Biochemist: The target is UPF0352 protein AHAT_17680, from Gammaproteobacteria: MAIVSKYSTEQVEQLLNDVLKVVDNHNVTTDLALMVLGNATTCLINQRVAPEQRKKLSEGFAKALQSSIDEK

The starting binder is this nanobody: QVQLVESGGGVVQPGRSLRLSCAASGFTSKYYRLGWYRQAPGKQRELVAYISVSTGATRYADSVKGRFTISRDNSKNTMYLQMNSLKPEDTAVYYCARIRILYGEATYWGQGTQVTVSS

Modelled complex:
């Protein structure tokens, strides 16, 4: 199940912009940025999602990420 | 306030062209896609094409590839859909939408503009 819609687009975009600005301000390589963001996502799932729901949630998230990447 | 306003719909004969416009306002980020959906009577709304605002990357439904072209004018924050070689099956209400990058959910919709292709 995708995480969808209970939040305003403005709230999501403001938080997204803030997170990406933190990454940009540190002038890190793409690899380091992805390591940090990936670890952050994993930590949130492990701490905030009930154990029995983690596999389904993480599989859905990974599929959504893969399908959301621009190809051209 | 986020607003999406479509224009350019009409009635045309098969084989002809139309250009739809979508004026977008109230956005402060580049981390989204803009796209066109269409809904024919009795059918579910379907994605026609989108463009990623930050990268310019585009994607098309198979049924419109080679006939439709999506584009965007950054200076006017306006998206266009050039529809060539129109067919009766392209008849639908066309909606401009703002689409979230992850999960592909359309989160804002325009009012829609009618496109009718008939002889």
């Amino acid at each position: 199940m995708a995480i969808v819609s209970k939040y305003s687009t403005e709230q999501v975009e403001q938080l997204l912009n803030d997170v990406l600005k933190v990454v940009d301000n540190h002038n890190v390589t793409t690899d380091l940025a992805l390591m940090v963001l990936g670890n952050a996502t994993t930590c949130l799932i492990n701490q905030r999602v009930a154990p029995e729901q983690r596999k389904k949630l993480s599989e859905g998230f990974a599929k959504a990420l893969q399908s959301s990447i621009d190809e051209k | 306030q986020v607003q999406l306003v479509e224009s350019g719909g009409g009635v045309v004969q098969p084989g002809r062209s139309l250009r739809l416009s979508c004026a977008a306002s109230g956005f402060t980020s580049k981390y989204y896609r803009l796209g066109w959906y269409r809904q024919a009577p009795g059918k579910q709304r379907e994605l026609v094409a989108y463009i990623s605002v930050s990268t310019g990357a585009t994607r098309y439904a198979d049924s419109v590839k080679g006939r439709f072209t999506i584009s965007r004018d950054n200076s006017k924050n306006t998206m266009y859909l050039q529809m060539n070689s129109l067919k009766p099956e392209d008849t639908a209400v066309y909606y401009c939408a703002r689409i979230r990058i992850l999960y592909g959910e359309a989160t804002y919709w325009g009012q829609g503009t009618q496109v009718t292709v008939s002889s």

Structural biologist: None of these binders has been made or assayed; all structures and binding effects are predictions.

Biochemist: Numbering each chain sequentially, what does the binder swap I101D do?

Structural biologist: Ile101, in CDR3, hydrogen-bonds through its backbone to target Ser68. Predicted binding is weaker, and the mutant has no reliable pose. Aspartate offers the same backbone, so its charge may be the problem, perhaps because target Asp70 is nearby.

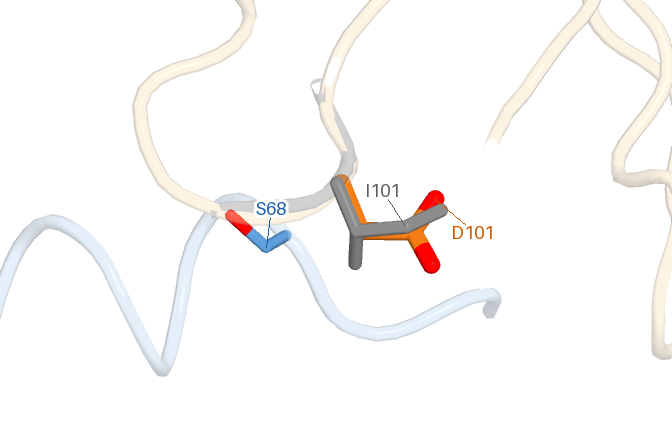
I101D beside target Ser68, with the old side chain gray, the new one orange and the target blue. Here and below, any dashes link polar atoms that lie close in one sampled model; the text counts only contacts that most of the models share.

Biochemist: What about Y32D in CDR1?

Structural biologist: Tyr32 only grazes target Glu13. The swap is expected to hurt. Its contacts are uncertain, but two neighboring acids could repel each other.

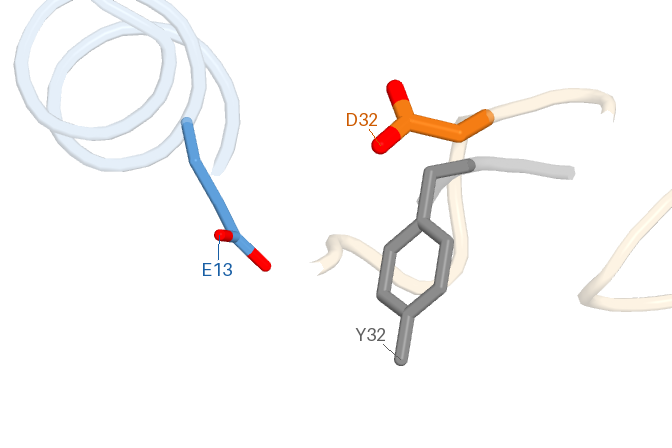
Y32D with target Glu13.

Biochemist: And Y31L, next door?

Structural biologist: Tyr31 rests against target Leu16 and Leu20. This mutant underperforms in silico and cannot be placed reliably. Hydrophobicity alone may not replace a broad ring against that helical surface.

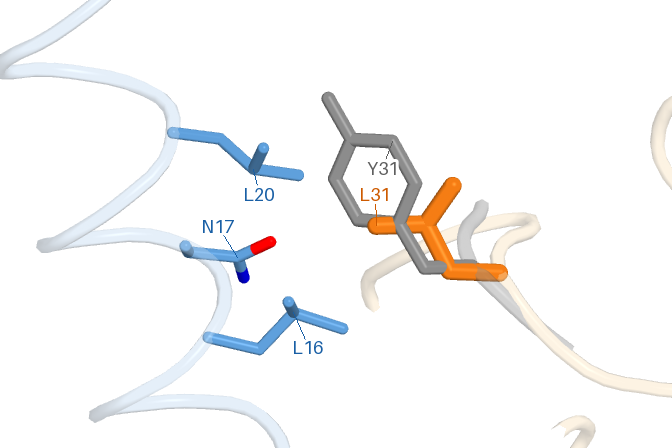
Y31L with target Leu16, Asn17 and Leu20.

Biochemist: How do Y103D and E105F fare together in CDR3?

Structural biologist: Tyr103 touches target Ile3 and Ala64, and its backbone bonds to Ser68. Glu105 lies against target Val4 and Ser5, bonding to the latter's backbone. The modelled interface deteriorates, leaving no dependable pose. Lost aromatic packing or a lost hydrogen bond could be responsible.

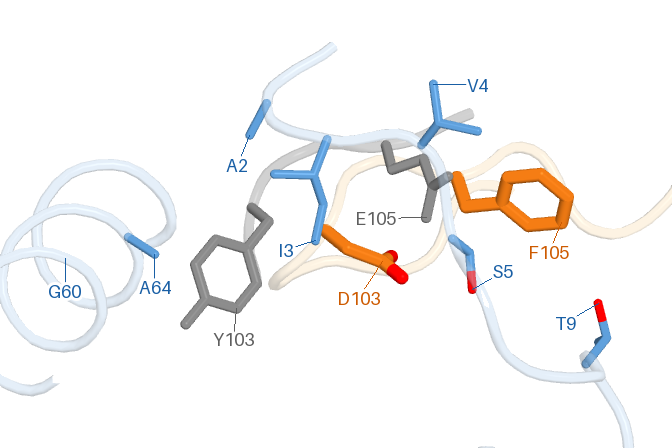
Y103D and E105F with target residues including Ile3, Val4, Ser5 and Ala64.

Biochemist: What happens with A57E and T107N?

Structural biologist: Ala57 in CDR2 contacts target Asp70, while Thr107 in CDR3 hydrogen-bonds to target Thr9. Predicted binding is reduced. The geometry is unresolved; glutamate beside Asp70 seems unfavorable, though either swap could contribute.

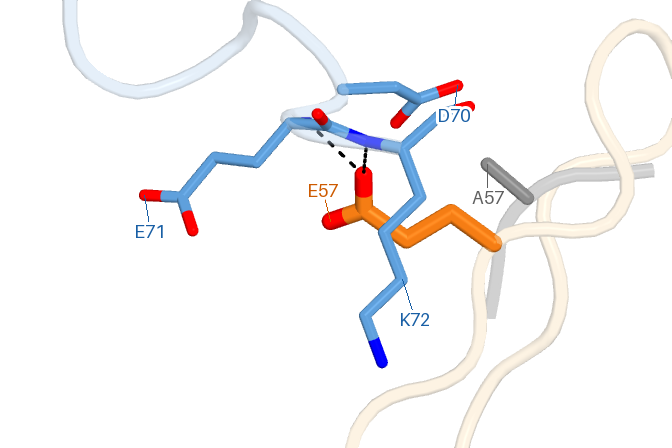
A57E with target Asp70, Glu71 and Lys72.

Biochemist: And Y31T with S52G?

Structural biologist: Tyr31 covers the target's leucine pair, and Ser52 in CDR2 hydrogen-bonds to target Asp70. The combination is expected to hurt. No clear pose emerges, but threonine offers less packing surface and glycine has no hydroxyl, so both are suspects.

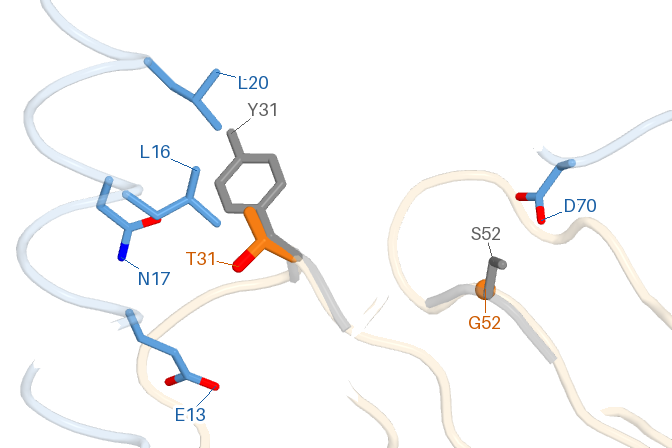
Y31T and S52G with target residues including Leu16, Leu20 and Asp70.

Biochemist: Suppose S52G comes with R98K instead?

Structural biologist: Ser52 bonds to target Asp70, while Arg98 in CDR3 touches target Thr9 and forms a salt bridge with Glu13. Predicted binding is weaker, so the starting design remains the current lead. Lysine keeps the charge in a different shape, but without trustworthy contacts or single swaps, the cause stays open.

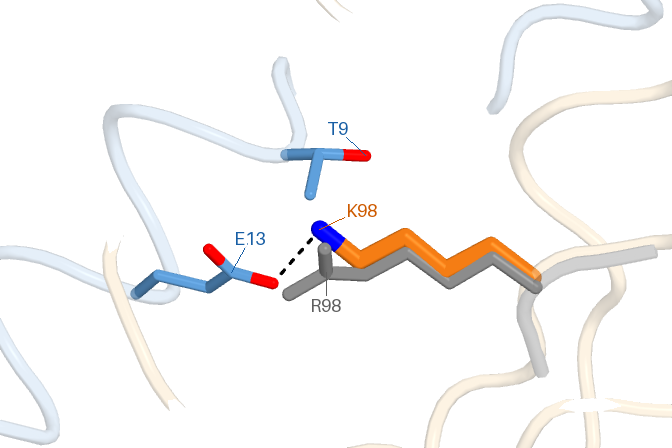
R98K with target Thr9 and Glu13.

Biochemist: What about R98H with I101Q?

Structural biologist: Arg98 meets target Thr9 and Glu13, and Ile101 makes the backbone bond to target Ser68. This mutant outperforms the start in silico and becomes the current lead, carrying both swaps forward.

His98 still touches Thr9 but gives up the salt bridge, and Gln101 keeps the backbone bond. Binder Val2 now meets target Glu10, and binder Phe27 meets Thr9 and Glu13. Meanwhile, binder Glu105 loses its Val4 contact and its bond to the Ser5 backbone, and binder Tyr108 leaves Thr9. New packing along the helix may outweigh those losses, though neither swap can take sole credit.

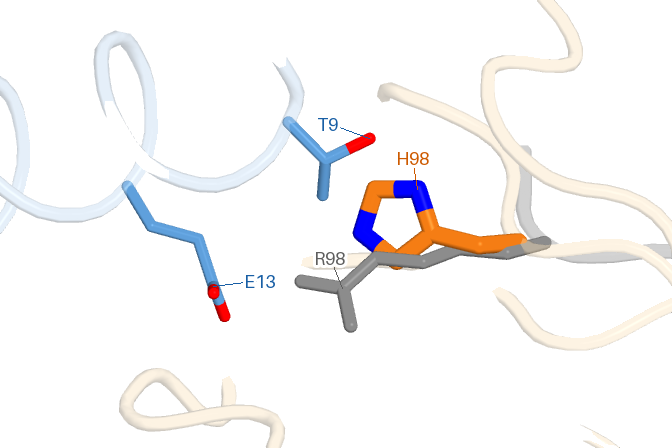
R98H with target Thr9 and Glu13.

Biochemist: From there, what do Y32N and S52Y do?

Structural biologist: Tyr32 brushes target Glu13, and Ser52 bonds to target Asp70. The modelled interface deteriorates sharply, with no convincing pose. Tyrosine may crowd the serine's site, or removing the ring at 32 may unsettle CDR1.

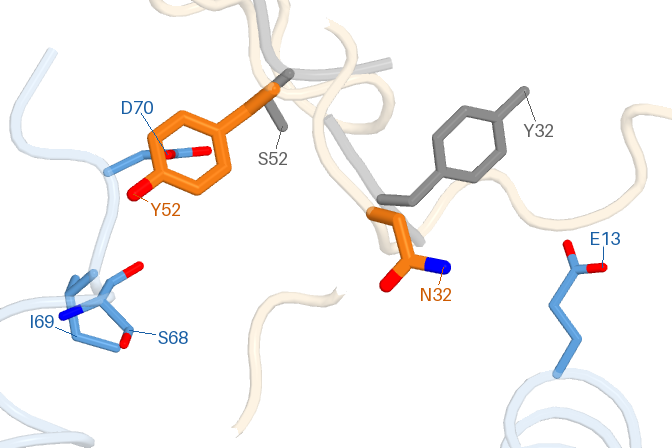
S52Y and Y32N laid onto the earlier design's pose, with target Glu13, Ser68, Ile69 and Asp70.

Biochemist: And R33T alone?

Structural biologist: Arg33 in CDR1 bonds to the backbone of target Ser68 and forms a salt bridge with Asp70. Predicted binding is much weaker. The new contacts are unknown, but short, neutral threonine probably cannot reach those partners.

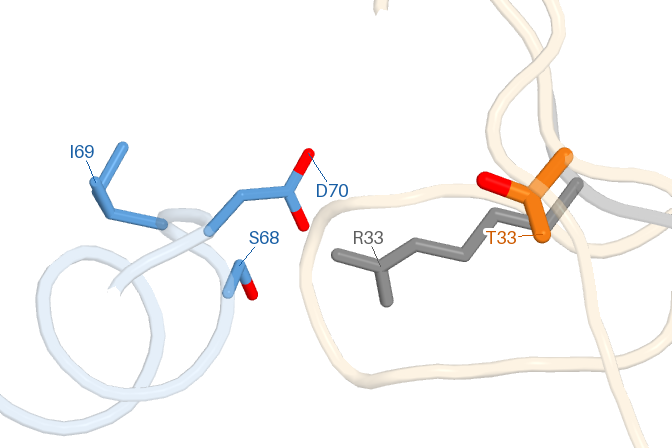
R33T with target Ser68, Ile69 and Asp70.

Biochemist: How about Y31N with the reversion Q101I?

Structural biologist: Tyr31 lies on target Leu16 and Leu20, and the Gln101 backbone bonds to target Ser68. The pair underperforms badly in silico and lacks a reliable pose. Small, polar asparagine seems poorly suited to leucines, and the reversion may add its own cost.

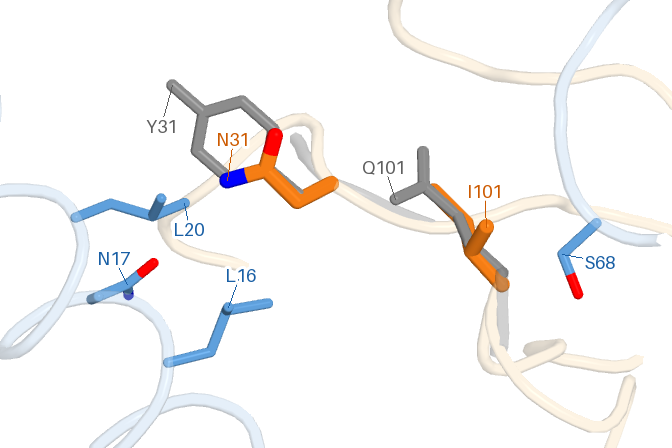
Y31N and Q101I with target Leu16, Asn17, Leu20 and Ser68.

Biochemist: What does Y31N do by itself?

Structural biologist: It replaces the same ring on the target's leucines while retaining Gln101. Predicted binding is reduced, though less severely than with the pair. The pose is again uncertain, but the comparison suggests that glutamine at 101 contributes something its backbone bond doesn't explain.

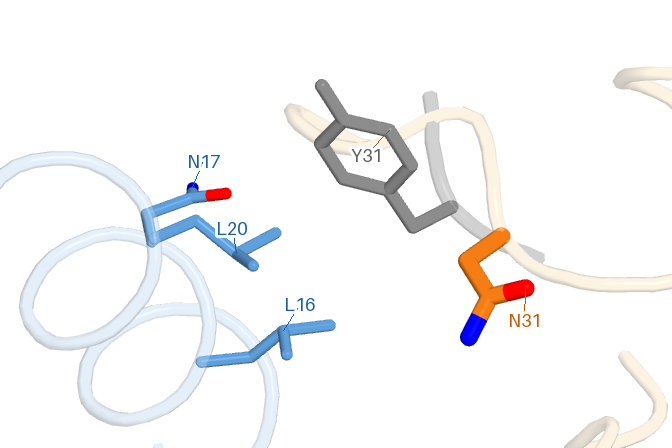
Y31N with target Leu16, Asn17 and Leu20.

Biochemist: And Y31M?

Structural biologist: Here a flexible, nonpolar chain replaces the ring against target Leu16 and Leu20. It is expected to hurt, and its placement is unclear. Since leucine, asparagine and methionine all fall short, this site probably favors tyrosine's flat shape or its hydroxyl.

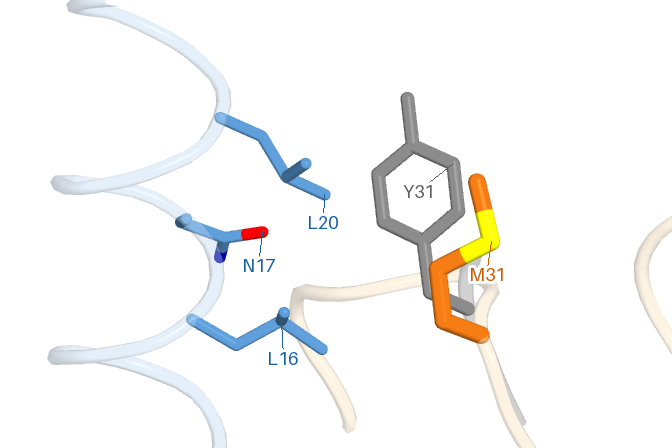
Y31M with target Leu16, Asn17 and Leu20.

Biochemist: What comes of R33H with T107L?

Structural biologist: Arg33 engages target Ser68 and Asp70; Thr107 touches target Ser5 and bonds to Thr9. Predicted binding is greatly reduced, without a dependable pose. Histidine lacks arginine's reach and leucine lacks threonine's hydroxyl, so either could break a polar contact.

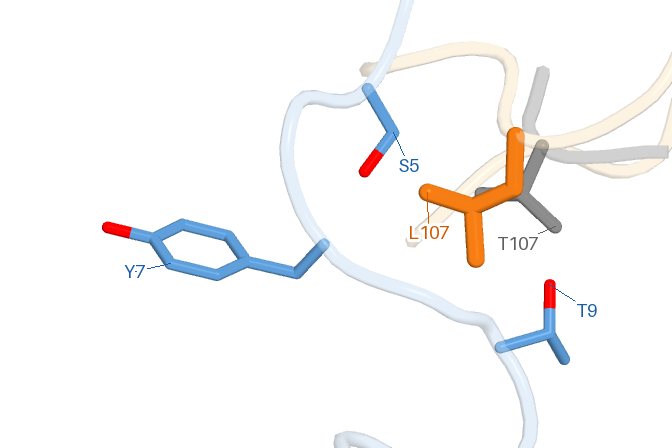
T107L with target Ser5, Tyr7 and Thr9.

Biochemist: And F27I with S29D, in CDR1?

Structural biologist: Phe27 leans on target Thr9 and Glu13, while Ser29 touches Glu13 and bonds to it through the binder backbone. The modelled interface deteriorates markedly. The new arrangement is unresolved, but lost ring packing and an acid facing Glu13 are both plausible causes.

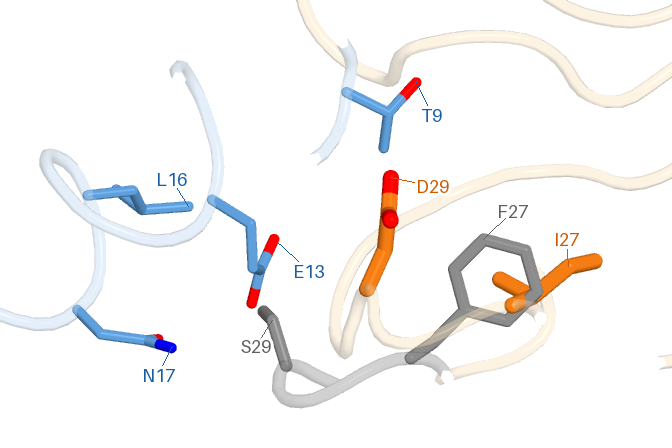
S29D and F27I with target Thr9, Glu13, Leu16 and Asn17.

Biochemist: What does R100T do?

Structural biologist: Arg100 in CDR3 hydrogen-bonds to target Ser5 and rests against Val12. Predicted binding is much stronger, making this mutant the current lead.

Thr100 itself hardly reaches Val12. The gains are in the framework, where binder Val2 picks up target Thr9 and binder Arg45 forms a backbone-to-backbone hydrogen bond with target Ala2. Binder Arg33 loses its salt bridge to Asp70, and binder Tyr103 its backbone bond to Ser68. Removing a bulky side chain may let the target's N-terminal segment settle against the nanobody.

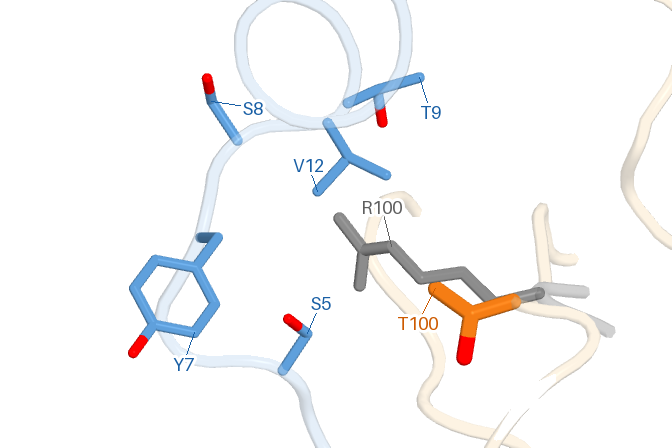
R100T with target residues including Ser5, Thr9 and Val12.

Biochemist: And T28D with S52W?

Structural biologist: Thr28 in CDR1 bonds to target Glu13 and Asn17 through both backbone and side chain, and Ser52 bonds to target Asp70. The mutant underperforms heavily in silico, so neither swap is kept. No pose is reliable, but aspartate could repel Glu13 and tryptophan could crowd Asp70.

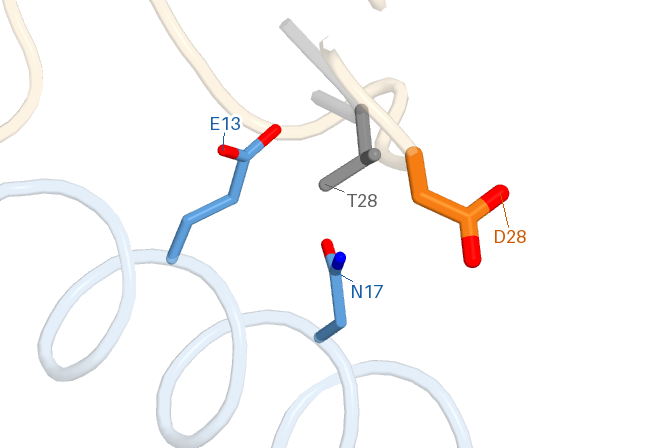
T28D with target Glu13 and Asn17.

Biochemist: Which design comes out best overall?

Structural biologist: The one carrying R98H, R100T and I101Q. It far outperforms the start in silico, with moderate confidence in its modelled interface.

Its sequence is: QVQLVESGGGVVQPGRSLRLSCAASGFTSKYYRLGWYRQAPGKQRELVAYISVSTGATRYADSVKGRFTISRDNSKNTMYLQMNSLKPEDTAVYYCAHITQLYGEATYWGQGTQVTVSS

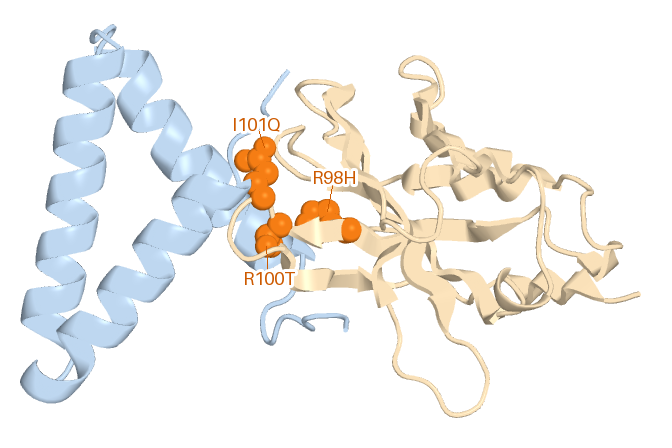
The final complex, with the target pale blue, the binder pale orange and side chains that differ from the start as orange spheres.

Biochemist: So what does this target want from a binder?

Structural biologist: Along the target helix from Thr9 to Leu20, the predictions favor aromatic rings at binder positions 27 and 31, with small, neutral hydrogen-bonding residues at 28 and 29. Around target Ser68 and Asp70, they favor a long Arg33, even without its salt bridge, and retain the hydroxyls of Ser52 and Thr55. Binder Leu102 and Tyr103 cover the hydrophobic patch at target Phe61, Ala64 and Leu65, while binder Glu105, Ala106, Thr107 and the framework hold the target's N-terminal stretch.

Within CDR3, they prefer compact threonine to arginine at 100, alongside the His98 and Gln101 pair. Single swaps directly support Tyr31, Arg33 and Thr100; the other preferences rest on paired swaps or contacts alone. The predictions argue against replacing Tyr31 or shortening Arg33 and, more tentatively, against bulk at 52 or new acids facing target Glu13 and Asp70.